# Reshaping a minibinder against a bacterial carrier domain-containing protein

Our target is a bacterial carrier domain-containing protein, possibly just one domain of it.

Target sequence: MWRLLKSFFYSLKTYPDLSPDLRMRRRVNRMLGDRSRLTPEGWHQKFWQSLNITPQLSSFIYWHLPSYSGLDCGRIHPSDRLQEDLHLSLVCWFDWEQSLQQDFFTQFEIDLGEEINLETLATIKDLMVFLDRQLLSINRT

The site spans helices and loops, with aromatic W93 and F94 beside acidic D95, and L22 near basic R23 and R26. Facing it is our 65-residue minibinder.

Starting sequence: NDEDEKKKMKIQLLKMKAELKEMRDNATERYDKTPFTEEQEEKFQGYIGAIQIALFMVQKMLAEL

This is the structural model for those sequences.
């Protein structure tokens, strides 16, 4: 126990920078502020219903993504690129992927694994489709 | 015994994690509500940075239990 605490305190001297970059978050929020804000139901109807995305998933993302990122989900579009448009790696809390995994398990009882691989997901649409597939895959296998 | 001590420590660490997340939320709310100068931005970056370091330490300790 003491050696664990000592090692932990020693790590303070070499602590890495932790996201978010608050200036970047403000810049992205300013860009989003030029857009109309949709309600959770409007956001689903406009963007996700035609893709057969589960309504419970669009509601989940609508309410949880702001807590991970500080961004207003009602202003986010499916074509928004996770890194190039939303800058999520700079905007989100450093532990946002773990929070997503925990929240998704709490609500749907599905284990996403340890973290989401952003390199395979380009847009919000890709993220939504990926998560919807996880939600539905238990029912297909 | 060791299992009882680990369980007690875990409860305290989870309480600390929750309190630090609340502090982070409150600081972010103040940041969002206030037009800020560069000096104020540096203060908020430093304050939130300290909370984030403490959160990382608590989460790492929880993972090692």

All the structures and outcomes here are computed predictions, untested by experiment. Each step makes one or two replacements in the best binder so far, which we call the template.

## Step 1: R24Y and Y31F

We begin on helix 1, where R24 rests on target W93 and forms a salt bridge with D95. Binder Y31 touches target L22 and hydrogen-bonds to R26. At first pass, the pair seems to hurt predicted binding. No reliable pose emerges. Losing either the charge or the hydroxyl could be responsible.

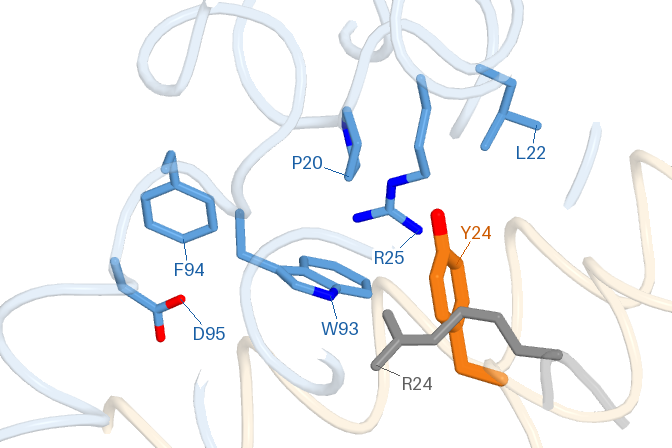
R24Y near target W93 and D95, with the old side chain gray, the new one orange and target residues blue. Here and below, any dashes link polar atoms that lie close in one sampled model; the text follows the consensus of the predictions, so the two can differ.

## Step 2: F56Y

On helix 2, F56 lies against target L18 and F94. With F56Y, the binder is expected to bind about as tightly, so the template stays. Tyrosine keeps both contacts and adds target Y15, suggesting that the shared ring does the work.

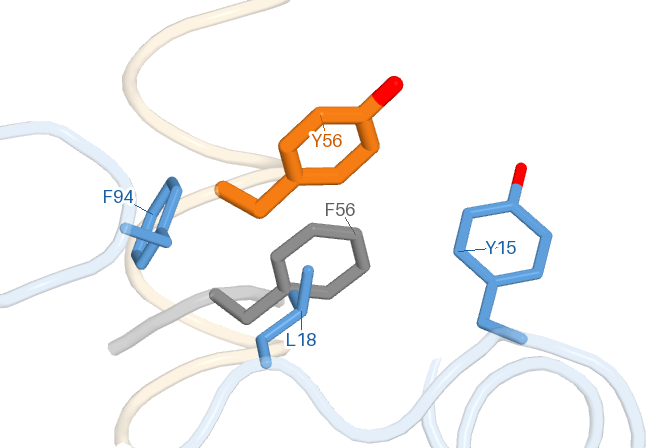
F56Y among target Y15, L18 and F94.

## Step 3: Q45K and G49N

Also on helix 2, Q45 grazes target L22 and R23, while G49 has no lasting contact. The prediction is a probable improvement, and we keep both. N49 meets target D17 and hydrogen-bonds to the backbone of L18 and S19. That may outweigh placing K45 near the target's like-charged R23, though we cannot separate the replacements.

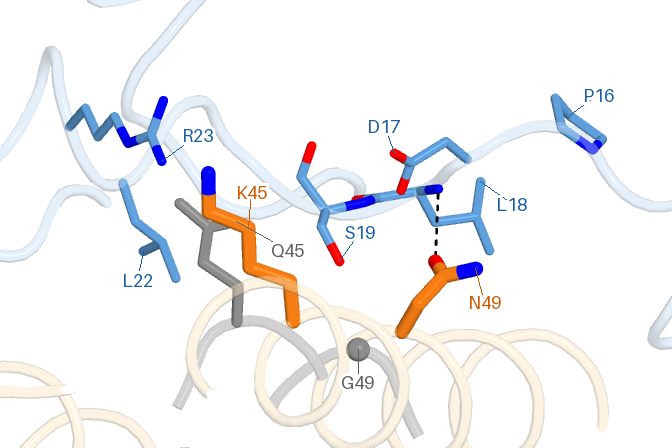
G49N and Q45K beside target D17, L18, S19 and R23.

## Step 4: I48L

I48, on helix 2, sits against target W93. A quick look suggests I48L helps predicted binding, and it joins the template. Leucine still touches W93, while binder F44 gains target L22 and binder I53 gains target S11. Binder N49 loses its bond to the target's S19 backbone. Perhaps the different branching lets the helix settle better.

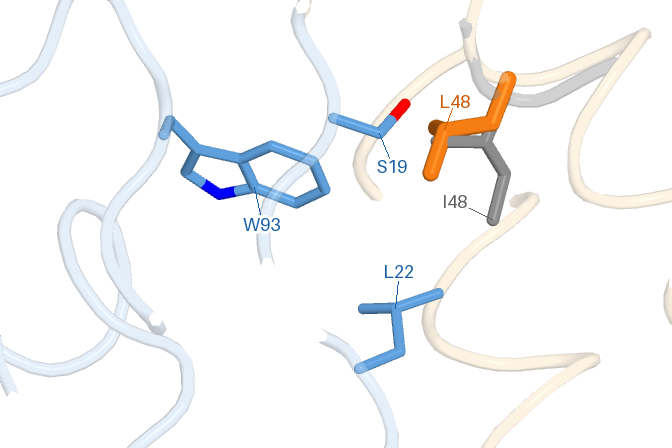
I48L with target S19, L22 and W93.

## Step 5: L14E

L14, on helix 1, makes no regular contact with the target. With L14E, the binder is expected to bind far less tightly, so leucine stays. Glutamate finds no partner either, but the pose shifts, and binder N49, I53 and F56 each lose a contact. A charge here may disturb how the binder's own helices fit together.

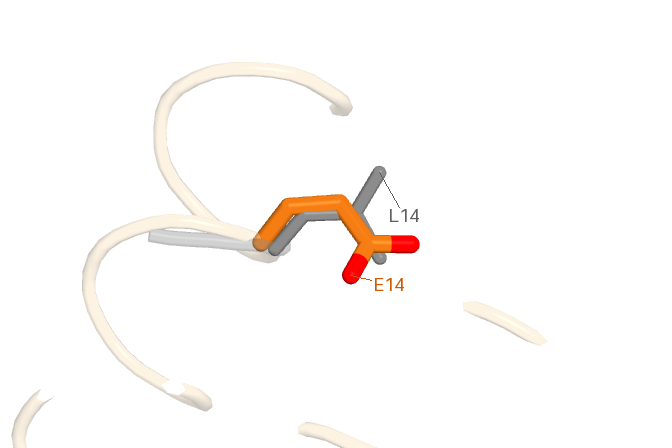
L14E, with the old binder laid onto the new pose.

## Step 6: M57L

M57, on helix 2, touches target S7 and F8. M57L is modelled as a probable wash, and we leave it behind. Leucine retains only F8, which suggests that the S7 contact adds little.

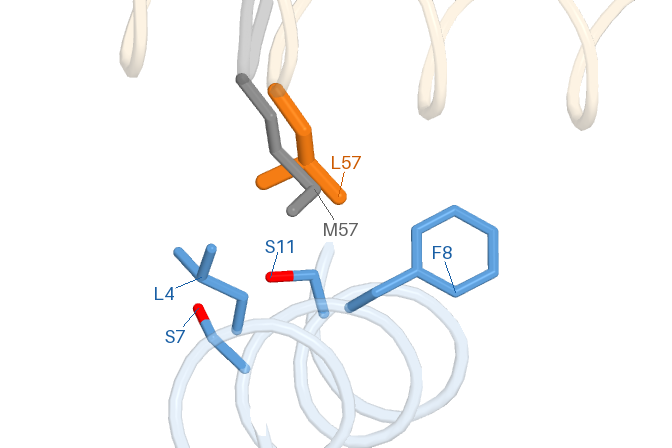
M57L near target S7, F8 and S11.

## Step 7: L48K

Now back to L48 and its target partner, W93. At first pass, L48K seems to hurt predicted binding badly, and we keep leucine. The binder has no dependable placement, plausibly because burying a charge against tryptophan is costly.

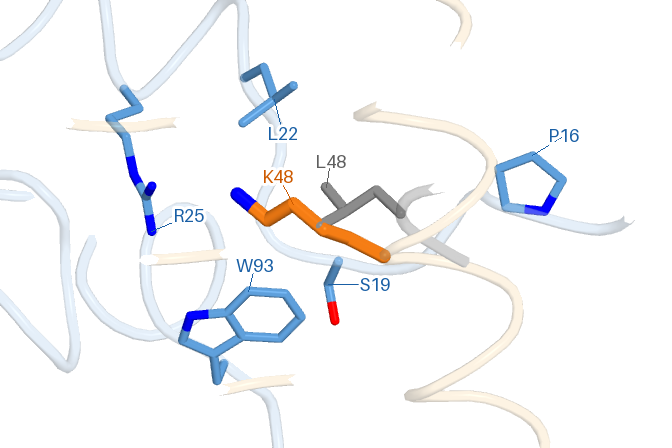
L48K near target L22, R25 and W93.

## Step 8: K21E and Y31G

On helix 1, K21 forms a salt bridge with target D95 and a hydrogen bond with S99. Binder Y31 lies on target L22 and R26, bonding to the latter. With both replaced, binding is expected to be much weaker, and we take neither. The pose is uncertain. Glutamate could repel D95, while glycine removes a ring and may loosen the helix.

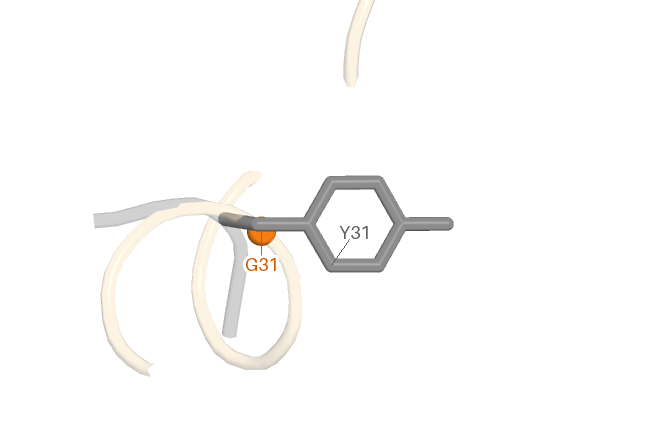
Y31G, with the old binder overlaid on the new pose.

## Step 9: F44L and M57H

On helix 2, F44 touches target L22, and M57 touches target S7 and F8. The computed verdict is a probable improvement, and both enter the template. L44 holds on to target L22, H57 contacts and hydrogen-bonds to target S11, and binder K45 gains a salt bridge with target D17. These polar contacts may help, but neither replacement earns the credit alone.

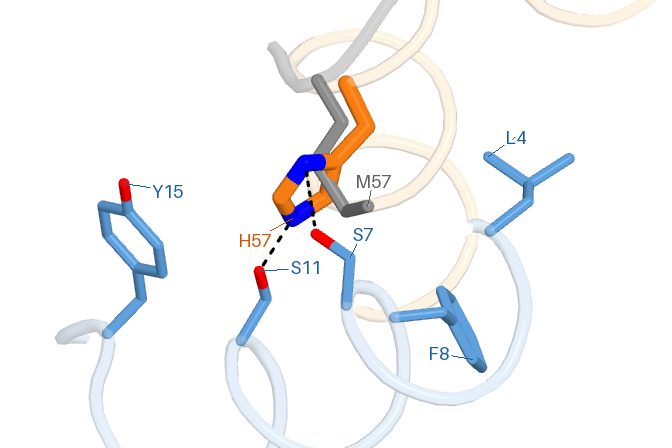
M57H beside target S7, F8 and S11.

## Step 10: T28M and F56Y

T28, on helix 1, nestles against target L22 and W93, while F56 now meets target Y15 and F94. On a quick reading, the pair seems to hurt predicted binding severely, so the template stands. Both keep their partners, and M28 adds target R25, so lost contacts are no explanation. Since F56Y is neutral on the starting template, we might suspect methionine's bulk.

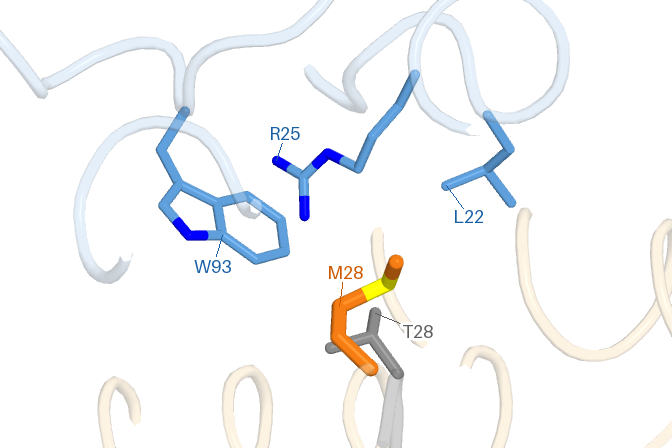
T28M among target L22, R25 and W93.

## Step 11: R24S and Q59M

R24 engages target W93 and D95, while Q59, on helix 2, hydrogen-bonds to target D95 and Q98. With R24S and Q59M, we expect far looser binding and keep neither. No convincing pose appears. Serine lacks arginine's reach and charge, a likely cause, although methionine also gives up glutamine's amide.

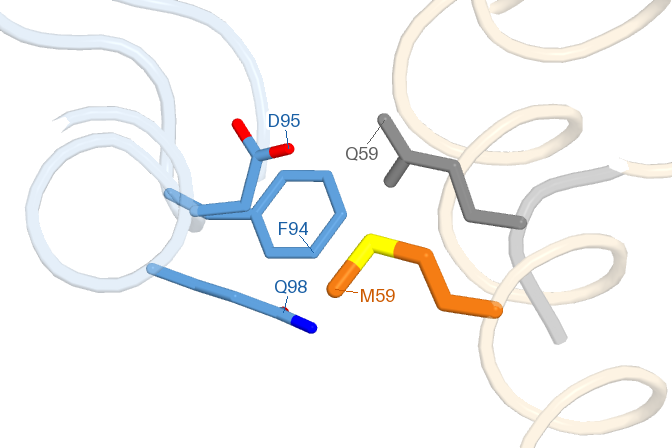
Q59M near target F94, D95 and Q98.

## Step 12: Q59L

Now we replace only Q59, with its hydrogen bonds to target D95 and Q98. Q59L is modelled as a probable improvement, and we carry it forward. Leucine lies against target F94 and D95. Elsewhere, binder K45, N49 and A54 lose interactions with target D17, L18 and F8, respectively. Covering the F94 ring may be worth more than everything surrendered.

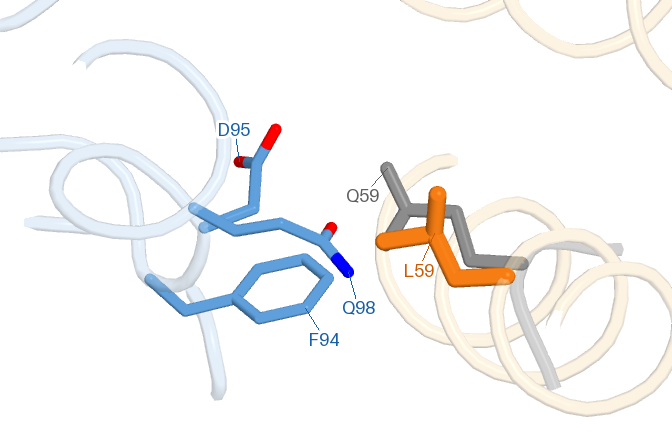
Q59L near target F94, D95 and Q98.

## Step 13: K21Y and N49V

K21 pairs with target D95 and S99, while N49 now only brushes the target loop from P16 to S19. At first glance, these replacements seem to hurt predicted binding, and we drop them. Y21 hydrogen-bonds to both old partners but cannot form a salt bridge, and V49 skims target Y15 and S19. The missing charge is a plausible cause, though it is not isolated.

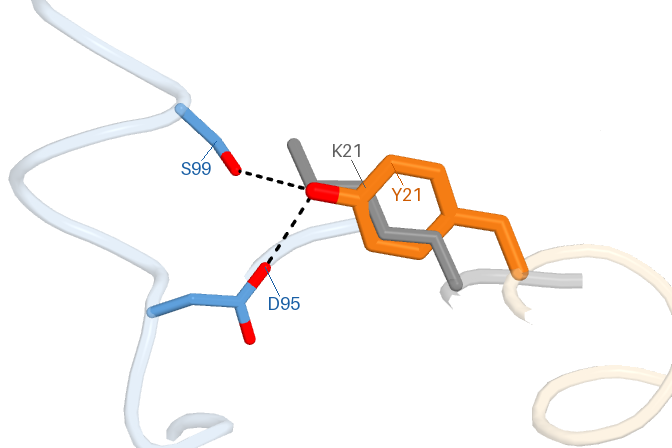
K21Y beside target D95 and S99.

## Step 14: K21Y and Y31R

Again K21 starts with target D95 and S99, while Y31 lies on target L22 and R26, with a backbone hydrogen bond to the latter. With this pair, the binder is expected to bind far less tightly, and the template holds. We have no trustworthy pose, but an arginine near target R26 could add repulsion to the loss of lysine's salt bridge.

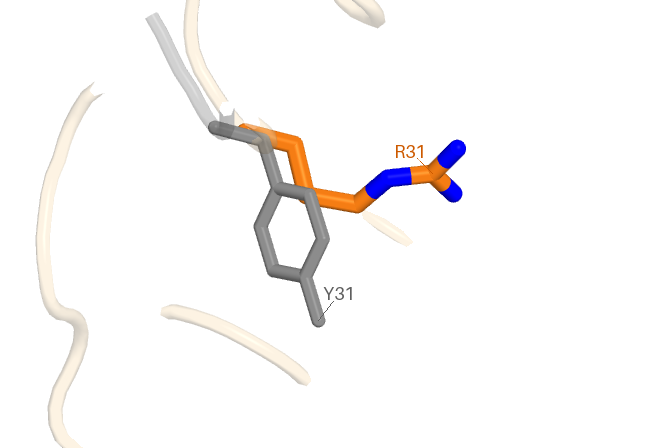
Y31R, with the old binder laid onto the new pose.

## Step 15: T28Q and Q52N

T28 touches target L22 and W93. Q52, on helix 2, fits against target L18, W93 and F94 and hydrogen-bonds to the L18 backbone. The prediction is a probable impairment, a large one, so neither stays. Q28 bonds to target R25 but leaves L22, and N52 loses target W93 and the backbone bond. Binder N49 regains loop contacts, while I53 loses target Y15. Asparagine may be too short, glutamine too long, or both.

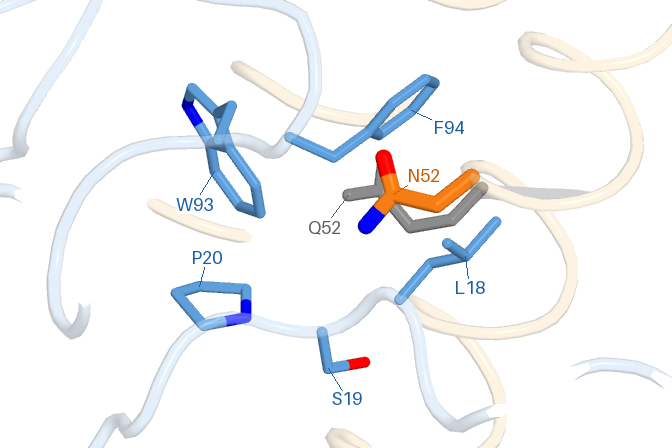
Q52N among target L18, W93 and F94.

## Step 16: R24V

Here we change only R24, the partner of target W93 and D95. A quick pass says R24V seems to hurt predicted binding greatly, so arginine remains. The binder cannot be placed reliably. Presumably valine can neither stretch along the tryptophan nor pair with the aspartate.

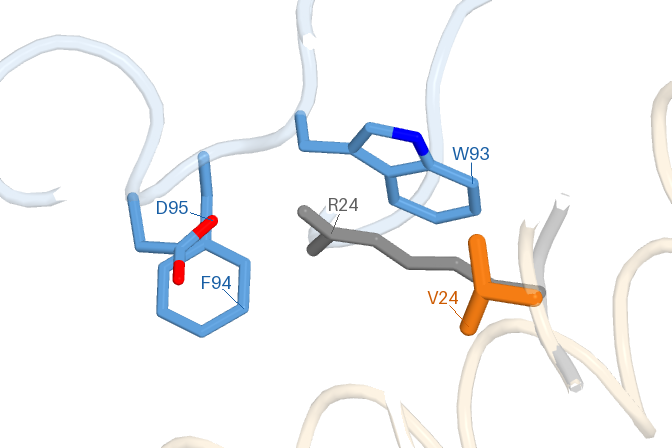
R24V near target W93, F94 and D95.

## Step 17: D4E and T28M

D4, early in helix 1, has no stable target contact, while T28 touches target L22 and W93. With D4E and T28M, we expect weaker binding and retain the template. E4 stays unengaged and M28 keeps both partners, but binder Y31 loses its backbone bond to target R26. Once more, a longer side chain at 28 may crowd the interface.

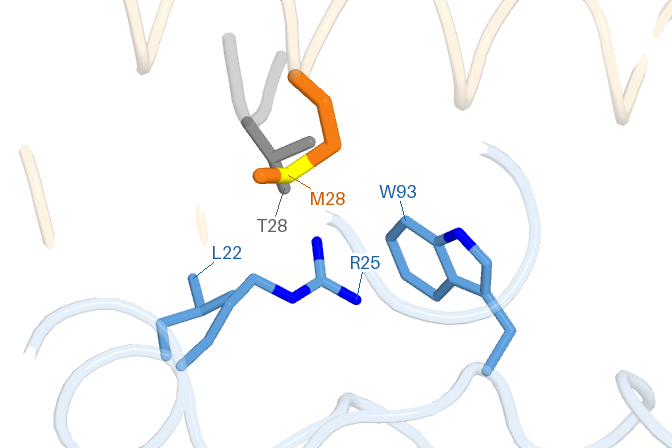
T28M beside target L22, R25 and W93.

## Step 18: Y31V and Q52I

Y31 lies on target L22 and R26, and Q52 on target L18, W93 and F94, each also making a hydrogen bond. The computed result is a probable impairment, and a severe one, so we adopt neither. V31 hardly reaches target R26. I52 keeps its neighbours and adds target S19, to which binder N49 now bonds, but the bond to the target's L18 backbone disappears. Losing either the ring or the amide could explain this.

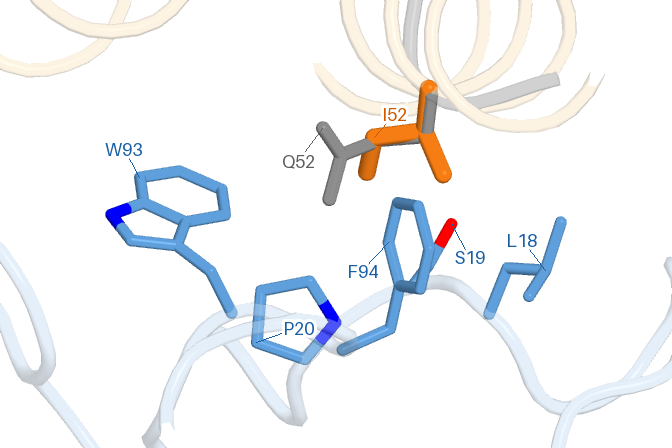
Q52I near target L18, S19, W93 and F94, with the old binder laid onto the new pose.

## What this target wants

Our best design comes from step 12 and carries F44L, Q45K, I48L, G49N, M57H and Q59L. It is predicted to bind far better than the start, with a confidently modelled interface.

Final sequence: NDEDEKKKMKIQLLKMKAELKEMRDNATERYDKTPFTEEQEEKLKGYLNAIQIALFHVLKMLAEL

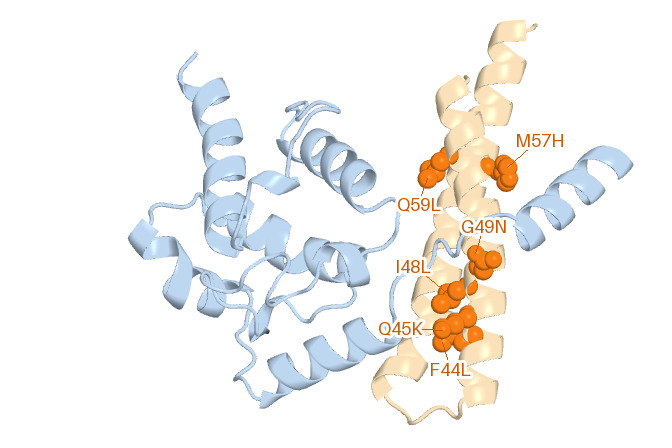
The final complex, with the target pale blue, the binder pale orange and side chains that differ from the start as orange spheres.

The predictions favor a hydrophobic face on helix 2: L48 on target W93; L55, F56 and L59 around target F94; I53 on target Y15; and L44 on target L22. Within that face, Q52 offers an amide that reaches the target's backbone.

They also favor matched charges, with binder R24 and K21 facing target D95 and binder E41 facing target R23. On helix 1, a compact T28 and an aromatic Y31 appear to suit the surface around target L22, although the evidence for binder positions 21, 28, 31 and 52 comes from paired replacements.

Above all, the predictions argue against removing the binder's R24 or putting lysine at 48 or glutamate at 14, a position that matters even without a steady target contact.